# Side-chain swaps in an antibody against a YlxR family protein

Arginine is the signature residue of this site, recurring in its helices, strands and loops. The target is a YlxR family protein from Actinomycetes, possibly one domain of it, and the binder is an antibody Fv.

Target sequence: MDAVRTCLGCRQRAPRTSLVRIVARDGRVVVDAAARLPGRGAWVHPDPGCVDTAIRRRAFGRALRVATALDTTELTNIYPRP

Starting design: VH: EVQLVQSGAEVKKPGSSVKVSCKASGGIFRYYAYSWVRQAPGQGLEWMGVILLLNGETDYAQKFQGRVTITADESTSTAYMELSSLRSEDTAVYYCARAPDDTGDIEGFYWGQGTLVTVSS VL: NFMLTQPHSVSESPGKTVTISCTRSSGSIKLLPVQWYQQRPGSAPTTVIYRNSERRSGVPDRFSGSIDSSSNSASLTISGLKTEDEADYYCQSEDSSGLYAVFGGGTKLTVL

Folding the sequences together gives this model.
């Protein structure tokens, strides 16, 4: 069976293949499209709704176990609001 | 698995403060958020605020802003809620609850047993 | 800033089915997860449904949860009612920021 993960935005379980992995690097949230970067990752639907919700919820720091604020600019550039 | 054990009932006079403790076991304390929710006699559940343990960040419902302080002690896996300037309408059962989080098998809030705080003159 | 509205009470006979509604006043019900809690007198609430429709471990499958985007509401359905189901039921979701928990007013279920 395919692995499932919880989307940080909508908090629904989804197949890992429908989500994008993100990691923390140098105080930034970085998209790990190939799911290959080392370290702790988290998952979000690759759409503006879930990305925006995760940002508003301040979910990335908790999920990635980073106490300082993370820059989410890369995510909003890749998945901009309409 | 997860157990939240709260301090015992308290009787307080108007104008005083109360500090309720909530000791957590099961899971890694610092990776969770802990909320405080109260319930006045015969009334519904009222969310008071939350602490995000990883960085100590707190948010409070506007109704309690300025009167409530939520803190935690990671070394004892204990969260605290202090409510000041008590009035008779603060008489309620106070619950600590581990909030749903984004990273694991969270089945909604896990609730402590509740702490009755009675405010009377 | 929004409310979750539940009926004050519902009643039904043993063996029958009851549905408890939970209507969100603003913002879409589908964007933030809905939980349902059961509370018996003198006890703390316990989770019965989380993430809209998932049952907590140990909860009978006669408890089910759903959401409906057109009415902007969530529902808790209990089939095969038993007298032990008599309790207060609360729905819960979050404000648009996803940080503040919001509870419905609660529904007293009576099993006659």
């Amino acid at each position: 069976m395919d692995a499932v993960r919880t989307c940080l935005g909508c908090r629904q379980r989804a197949p890992r293949t429908s989500l994008v992995r993100i990691v923390a690097r140098d105080g930034r949230v970085v998209v790990d499209a190939a799911a290959r970067l080392p370290g702790r990752g988290a998952w979000v639907h690759p759409d503006p709704g879930c990305v925006d919700t995760a940002i508003r919820r301040r979910a990335f720091g908790r999920a990635l176990r980073v106490a300082t604020a993370l820059d989410t600019t890369e995510l909003t550039n890749i998945y901009p609001r309409p | 698995e997860v157990q939240l054990v709260q301090s015992g009932a308290e009787v307080k006079k108007p104008g005083s403060s109360v500090k309720v403790s909530c000791k957590a076991s099961g899971g890694i304390f610092r990776y969770y958020a802990y909320s405080w929710v109260r319930q006045a006699p015969g009334q519904g559940l009222e969310w008071m605020g939350v602490i995000l343990l990883l960085n100590g960040e707190t948010d409070y419902a506007q109704k309690f802003q300025g009167r409530v302080t939520i803190t935690a002690d990671e070394s004892t896996s204990t969260a605290y809620m202090e409510l000041s300037s008590l009035r008779s309408e603060d008489t309620a059962v106070y619950y600590c609850a581990r909030a749903p989080d984004d990273t694991g098998d969270i089945e909604g809030f896990y609730w402590g047993q509740g702490t009755l705080v009675t405010v009377s003159s | 800033n929004f409310m979750l509205t539940q009926p004050h009470s519902v009643s039904e006979s043993p063996g029958k089915t009851v549905t408890i509604s939970c209507t969100r006043s603003s913002g879409s019900i589908k964007l933030l997860p809905v939980q349902w809690y059961q509370q018996r007198p003198g006890s703390a609430p316990t989770t019965v449904i989380y993430r809209n429709s998932e049952r907590r471990s140990g909860v009978p499958d006669r408890f089910s949860g759903s959401i409906d985007s057109s009415s902007n509401s969530a529902s808790l359905t209990i089939s095969g009612l038993k007298t032990e189901d008599e309790a207060d039921y609360y729905c819960q979701s979050e404000d648009s920021s996803g940080l503040y928990a919001v509870f419905g007013g609660g529904t007293k279920l009576t099993v006659l």

All structures and changes in binding here are computed, with none measured. Numbering runs sequentially along each chain, rather than by an antibody scheme. Each variant is made from the best design so far and compared with it.

## Heavy-chain T103E

Does heavy-chain T103E hurt or help predicted binding? It hurts badly. The CDR-H3 threonine rests against target A63, while the variant cannot be placed reliably. Glutamate's long side chain may put its charge in an awkward spot.

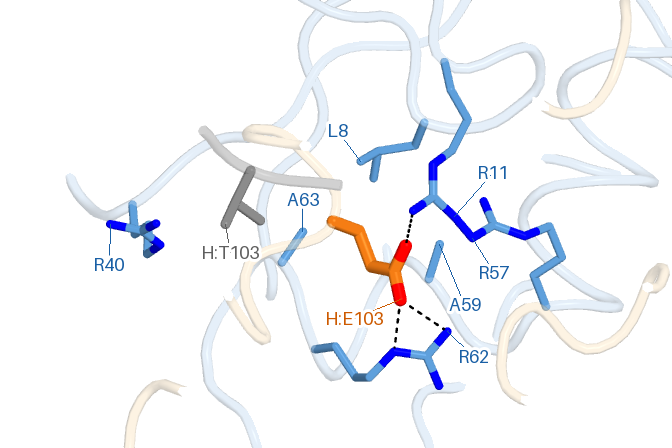
Heavy-chain T103E near target R40 and A63, with the old side chain gray, the new one orange and target residues blue. Each close-up shows one of several predicted models, with close polar atoms joined by dashes; the text follows the consensus of the predictions, so the two can differ.

## Heavy-chain T103E + light-chain G98S

Gain, loss or no change from heavy-chain T103E + light-chain G98S? A predicted loss. The threonine meets target A63, and the CDR-L3 glycine grazes target R57. Without a dependable model, contacts cannot explain why the pair costs less than T103E alone.

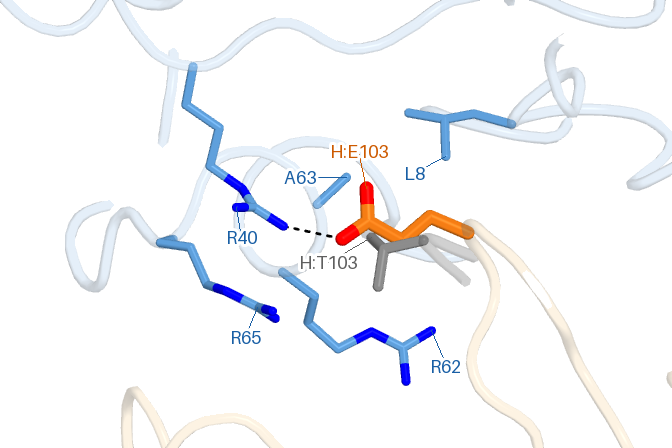
Heavy-chain T103E with target L8, R62 and A63.

## Light-chain P33N

Does light-chain P33N cost us any binding? Yes, predicted binding falls. The CDR-L1 proline lies against target R11, and the asparagine's placement is uncertain. The rigid ring may both shape the loop and support the arginine.

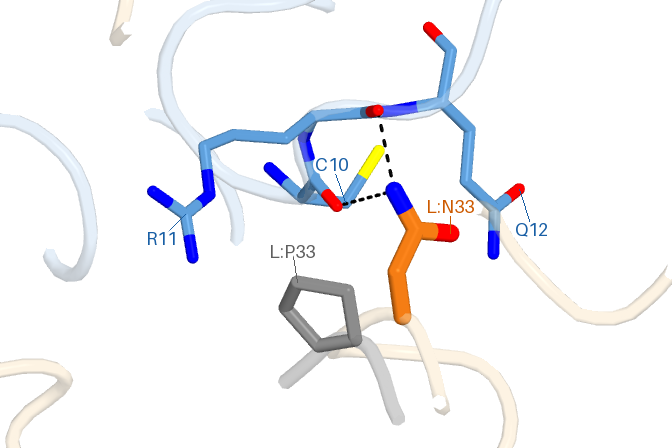
Light-chain P33N with target C10, R11 and Q12.

## Heavy-chain N55Y

Does the heavy-chain N55Y variant gain or lose affinity? It is predicted to lose affinity. The CDR-H2 asparagine brushes target A67. Tyrosine may be too bulky here, though there is no trustworthy structure to confirm it.

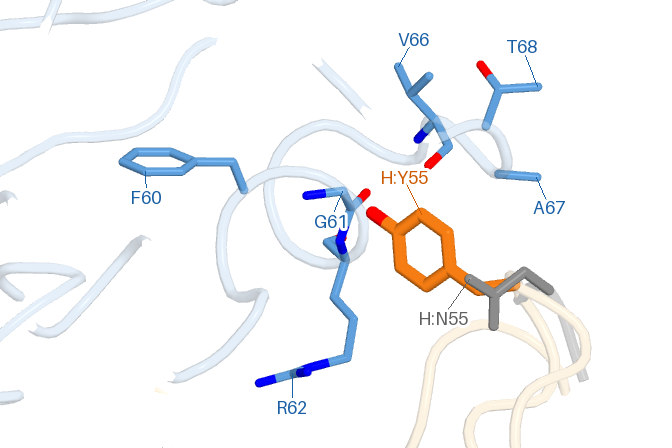
Heavy-chain N55Y, laid onto the earlier pose, near target V66 and A67.

## Heavy-chain L52V + light-chain S97G

Does heavy-chain L52V + light-chain S97G hold onto the target as well as before? Yes, about as well in the prediction. Valine in CDR-H2 keeps leucine's contact with target R62. The CDR-L3 serine skims target R56 and R57, and glycine only R56. Elsewhere, salt bridges form to target R57 and R65, perhaps offsetting a lost bridge to R58 and hydrogen bond to R56. The starting design stays.

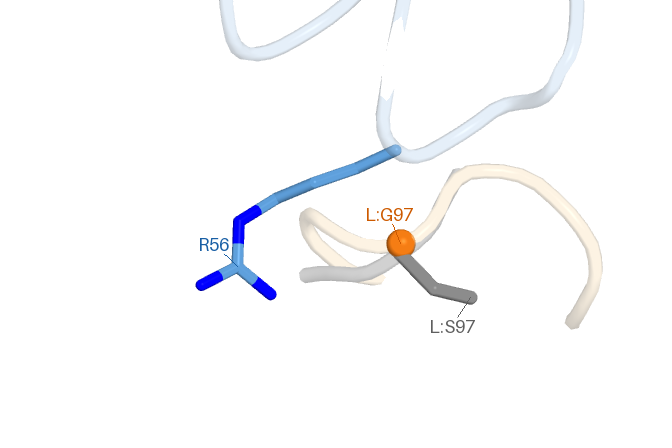
Light-chain S97G beside target R56.

## Light-chain G98S

Does light-chain G98S alone hurt or help? It helps predicted binding and is carried forward. Where glycine hardly reaches target R57, serine makes a backbone hydrogen bond to it. Light-chain L32 and E94 also close on that arginine, E94 with a salt bridge, while light-chain S96 loses its bond to target R56. Serine, being less flexible, may steady the loop.

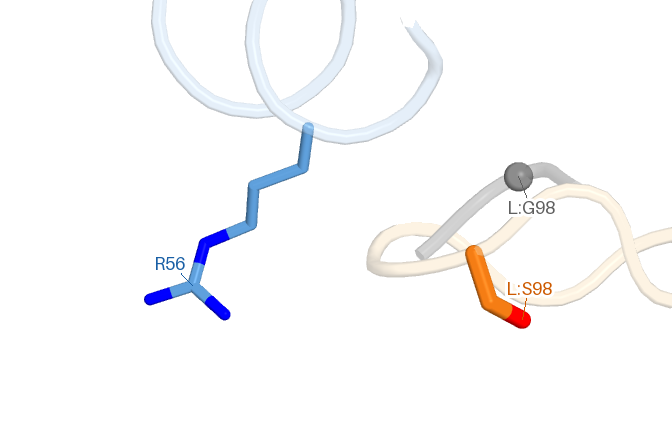
Light-chain G98S near target R56, with the old binder laid onto the new pose.

## Heavy-chain Y31N + T103Y

Gain, loss or no change from heavy-chain Y31N + T103Y? Essentially no predicted change, so neither is kept. Asparagine in CDR-H1 retains tyrosine's contact with target R65 and adds a hydrogen bond. The new tyrosine reaches target L8 as well as A63. Extra contacts need not improve a design.

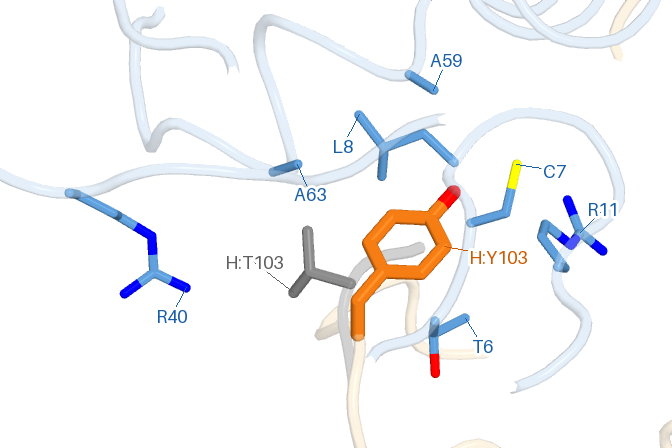
Heavy-chain T103Y with target L8, R40 and A63.

## Heavy-chain L54P + light-chain L32S

Is there a cost to heavy-chain L54P + light-chain L32S? Yes, a large loss of predicted binding. The CDR-H2 leucine covers target R65, V66 and A67, but proline reaches only A67. In CDR-L1, serine gives up leucine's packing against target T53 and R57. Both swaps remove hydrophobic surface, so either could be responsible.

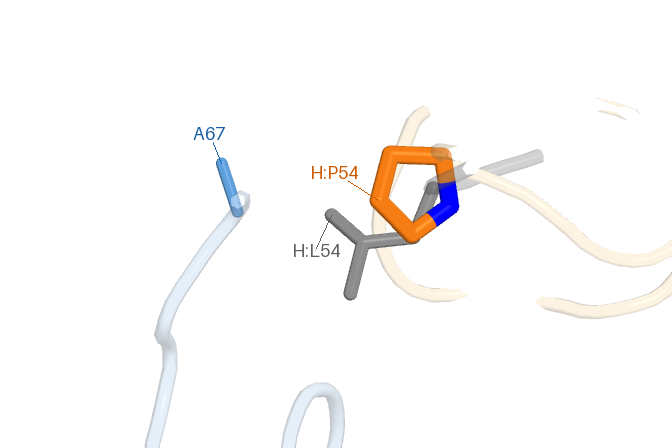
Heavy-chain L54P near target A67, with the old binder laid onto the new pose.

## Heavy-chain L54I + T103D

Does heavy-chain L54I + T103D gain or lose affinity? It gains predicted affinity, and both swaps are kept. Isoleucine holds leucine's contacts and adds target R62, while aspartate sits against target A63 as threonine does. A shorter acid than glutamate may fit this positive surface better, but neither swap can be credited separately.

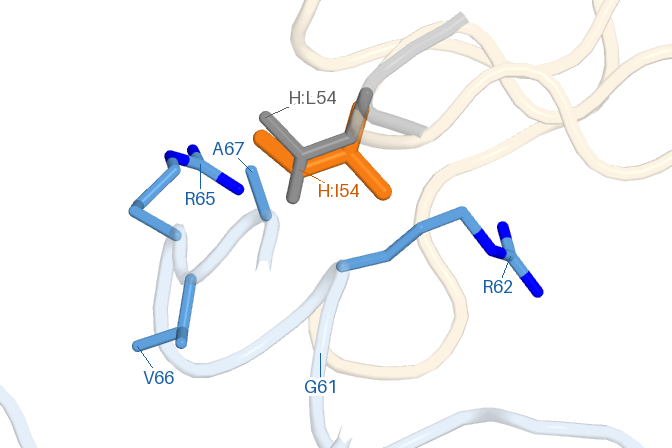
Heavy-chain L54I with target R62, R65, V66 and A67.

## Heavy-chain I54L + E57T

Does heavy-chain I54L + E57T hold on as well as before? No, it is expected to hold less well. Leucine loses touch with target R62, and the short, neutral threonine cannot replace glutamate's salt bridge to target R58. Neighboring heavy-chain D59 loses its bridge to that arginine too. Both packing and charge may contribute.

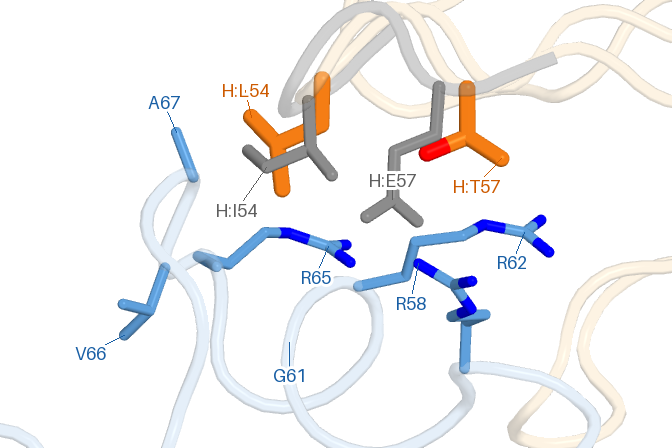
Heavy-chain I54L + E57T with target R58, R62 and R65.

## Heavy-chain D105W

Does heavy-chain D105W hurt or help? It hurts predicted binding severely. This CDR-H3 aspartate has no stable target contact at this stage, and the variant has no reliable placement. A large, neutral ring may disturb the loop or weaken its attraction to the target's arginines.

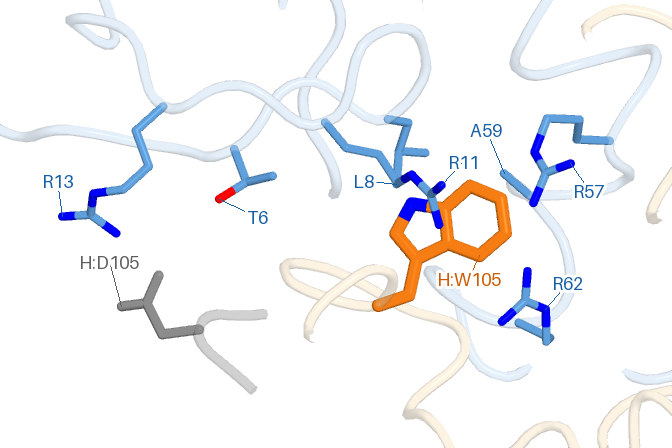
Heavy-chain D105W, laid onto the earlier pose, near target R11 and R13.

## Heavy-chain Y34I

Gain, loss or no change from heavy-chain Y34I? A predicted gain, and the swap is carried forward. Neither side chain at this CDR-H1 position consistently touches the target, and light-chain R51 loses contact with target Q12. The contacts leave the gain unexplained, though an indirect effect on loop shape is possible.

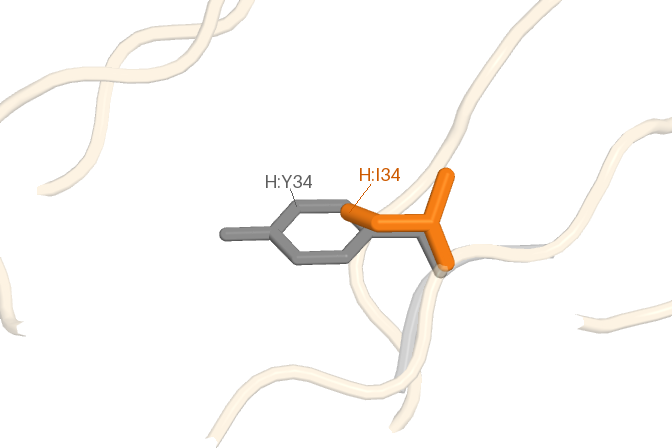
Heavy-chain Y34I, with no target residue close enough to draw.

## Heavy-chain P100Q + D103S

Does heavy-chain P100Q + D103S cost us anything? Yes, modelled binding drops. Proline and glutamine alike only graze target R11 and R62. In the best design so far, heavy-chain D103 now lies against target L8 and A63 and forms a salt bridge with R40. Serine loses all of this, making it the likelier cause, although removing proline could also loosen CDR-H3.

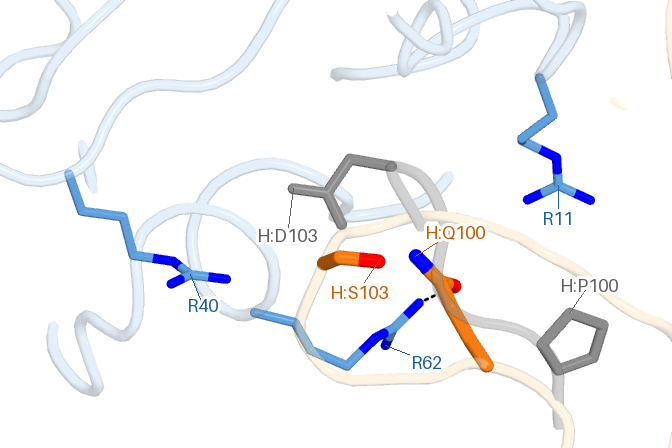
Heavy-chain P100Q + D103S near target R11, R40 and R62, with the old binder laid onto the new pose.

## Heavy-chain L52R + light-chain R51K

Does heavy-chain L52R + light-chain R51K gain or lose affinity? Predicted affinity falls sharply. The leucine now rests against target R58. Arginine keeps that contact and bonds to the backbone of target R57, but brings two positive charges together. In CDR-L2, lysine loses arginine's hydrogen bond to the target R11 backbone and its packing against R13, while staying near R13's like charge. Either swap could do the damage.

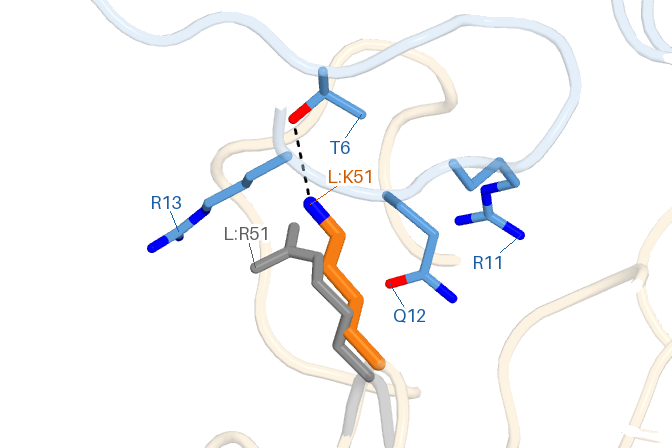
Light-chain R51K with target R11, Q12 and R13.

## Light-chain L32Y

Does light-chain L32Y hold onto the target as well as before? No, its predicted hold is far weaker. Leucine nestles against target C10, R11 and R57, whereas tyrosine merely brushes R56. Target R57 also loses packing from light-chain E94 and backbone hydrogen bonds from light-chain D95 and S98. The larger ring probably cannot fit the same space.

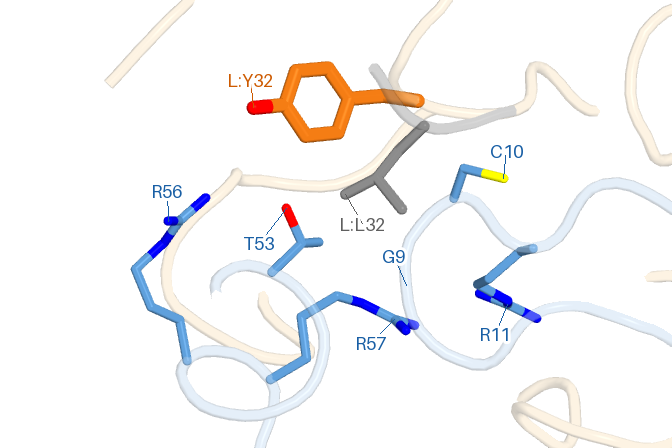
Light-chain L32Y with target C10, R11, R56 and R57.

## Heavy-chain D103Y + light-chain E94Q

Does heavy-chain D103Y + light-chain E94Q hurt or help? It greatly hurts predicted binding. Tyrosine gives up aspartate's bridge to target R40 and packing against L8 and A63. Glutamine still touches target R57 but lacks glutamate's bridges to R11 and R57. Losing negative charge probably matters, though each swap's share is unknown.

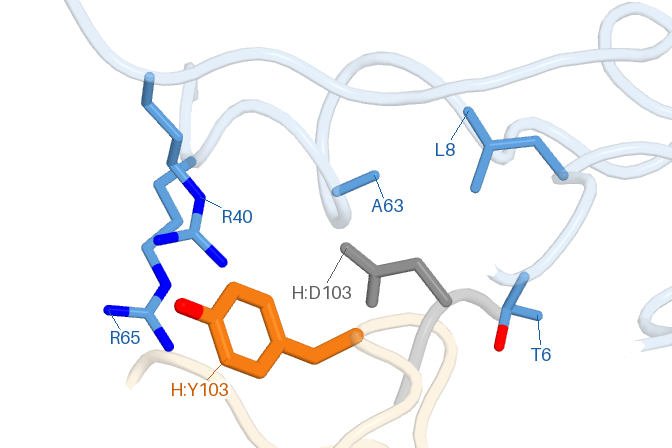
Heavy-chain D103Y with target L8, R40, A63 and R65.

## Heavy-chain Y31N

Gain, loss or no change from heavy-chain Y31N alone? No real change is predicted, and the swap is not kept. Both side chains lean on target R65. Asparagine trades a backbone hydrogen bond to target R62 for a hydrogen bond to R65, apparently an even exchange.

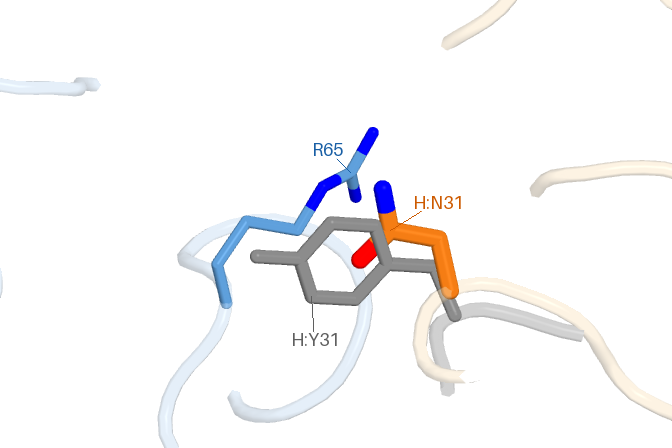
Heavy-chain Y31N beside target R65.

## What this target wants from a binder

The best design overall carries heavy-chain Y34I + L54I + T103D and light-chain G98S, and is predicted to bind far better than the start, with a confidently modelled interface.

Final design: VH: EVQLVQSGAEVKKPGSSVKVSCKASGGIFRYYAISWVRQAPGQGLEWMGVILLINGETDYAQKFQGRVTITADESTSTAYMELSSLRSEDTAVYYCARAPDDDGDIEGFYWGQGTLVTVSS VL: NFMLTQPHSVSESPGKTVTISCTRSSGSIKLLPVQWYQQRPGSAPTTVIYRNSERRSGVPDRFSGSIDSSSNSASLTISGLKTEDEADYYCQSEDSSSLYAVFGGGTKLTVL

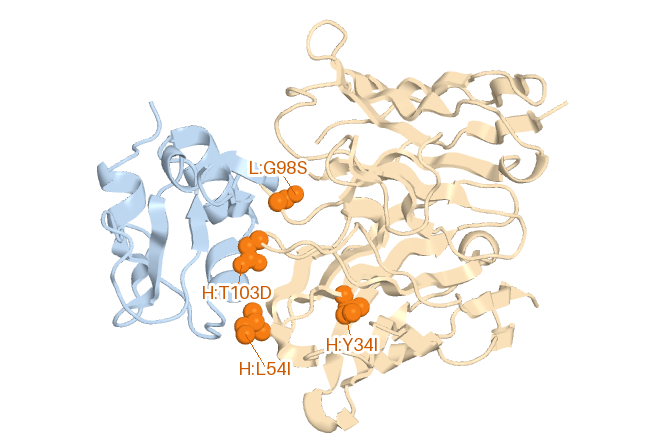
The final complex, with the target pale blue, the binder pale orange and side chains that differ from the start as orange spheres.

The predictions favor well-placed acids facing the target's arginines. Heavy-chain D101, D102, D103 and D105 together pair with target R11, R13, R40 and R62. Heavy-chain E57 and D59 share target R58, and light-chain E94 bridges target R11 and R57.

They also favor moderately sized hydrophobic side chains: heavy-chain I54 along target R65 to A67, leucine or valine at heavy-chain 52, and light-chain L32 and P33 against target R11. Light-chain S98 and R51 supply hydrogen bonds, heavy-chain I34 seems to help indirectly, and heavy-chain 31 accepts tyrosine or asparagine.

They disfavor bulky aromatics at light-chain 32 and heavy-chain 55 and 105, glutamate at heavy-chain 103, and asparagine at light-chain 33. Paired swaps also argue, less directly, against removing bridging acids or adding positive charge beside target R58.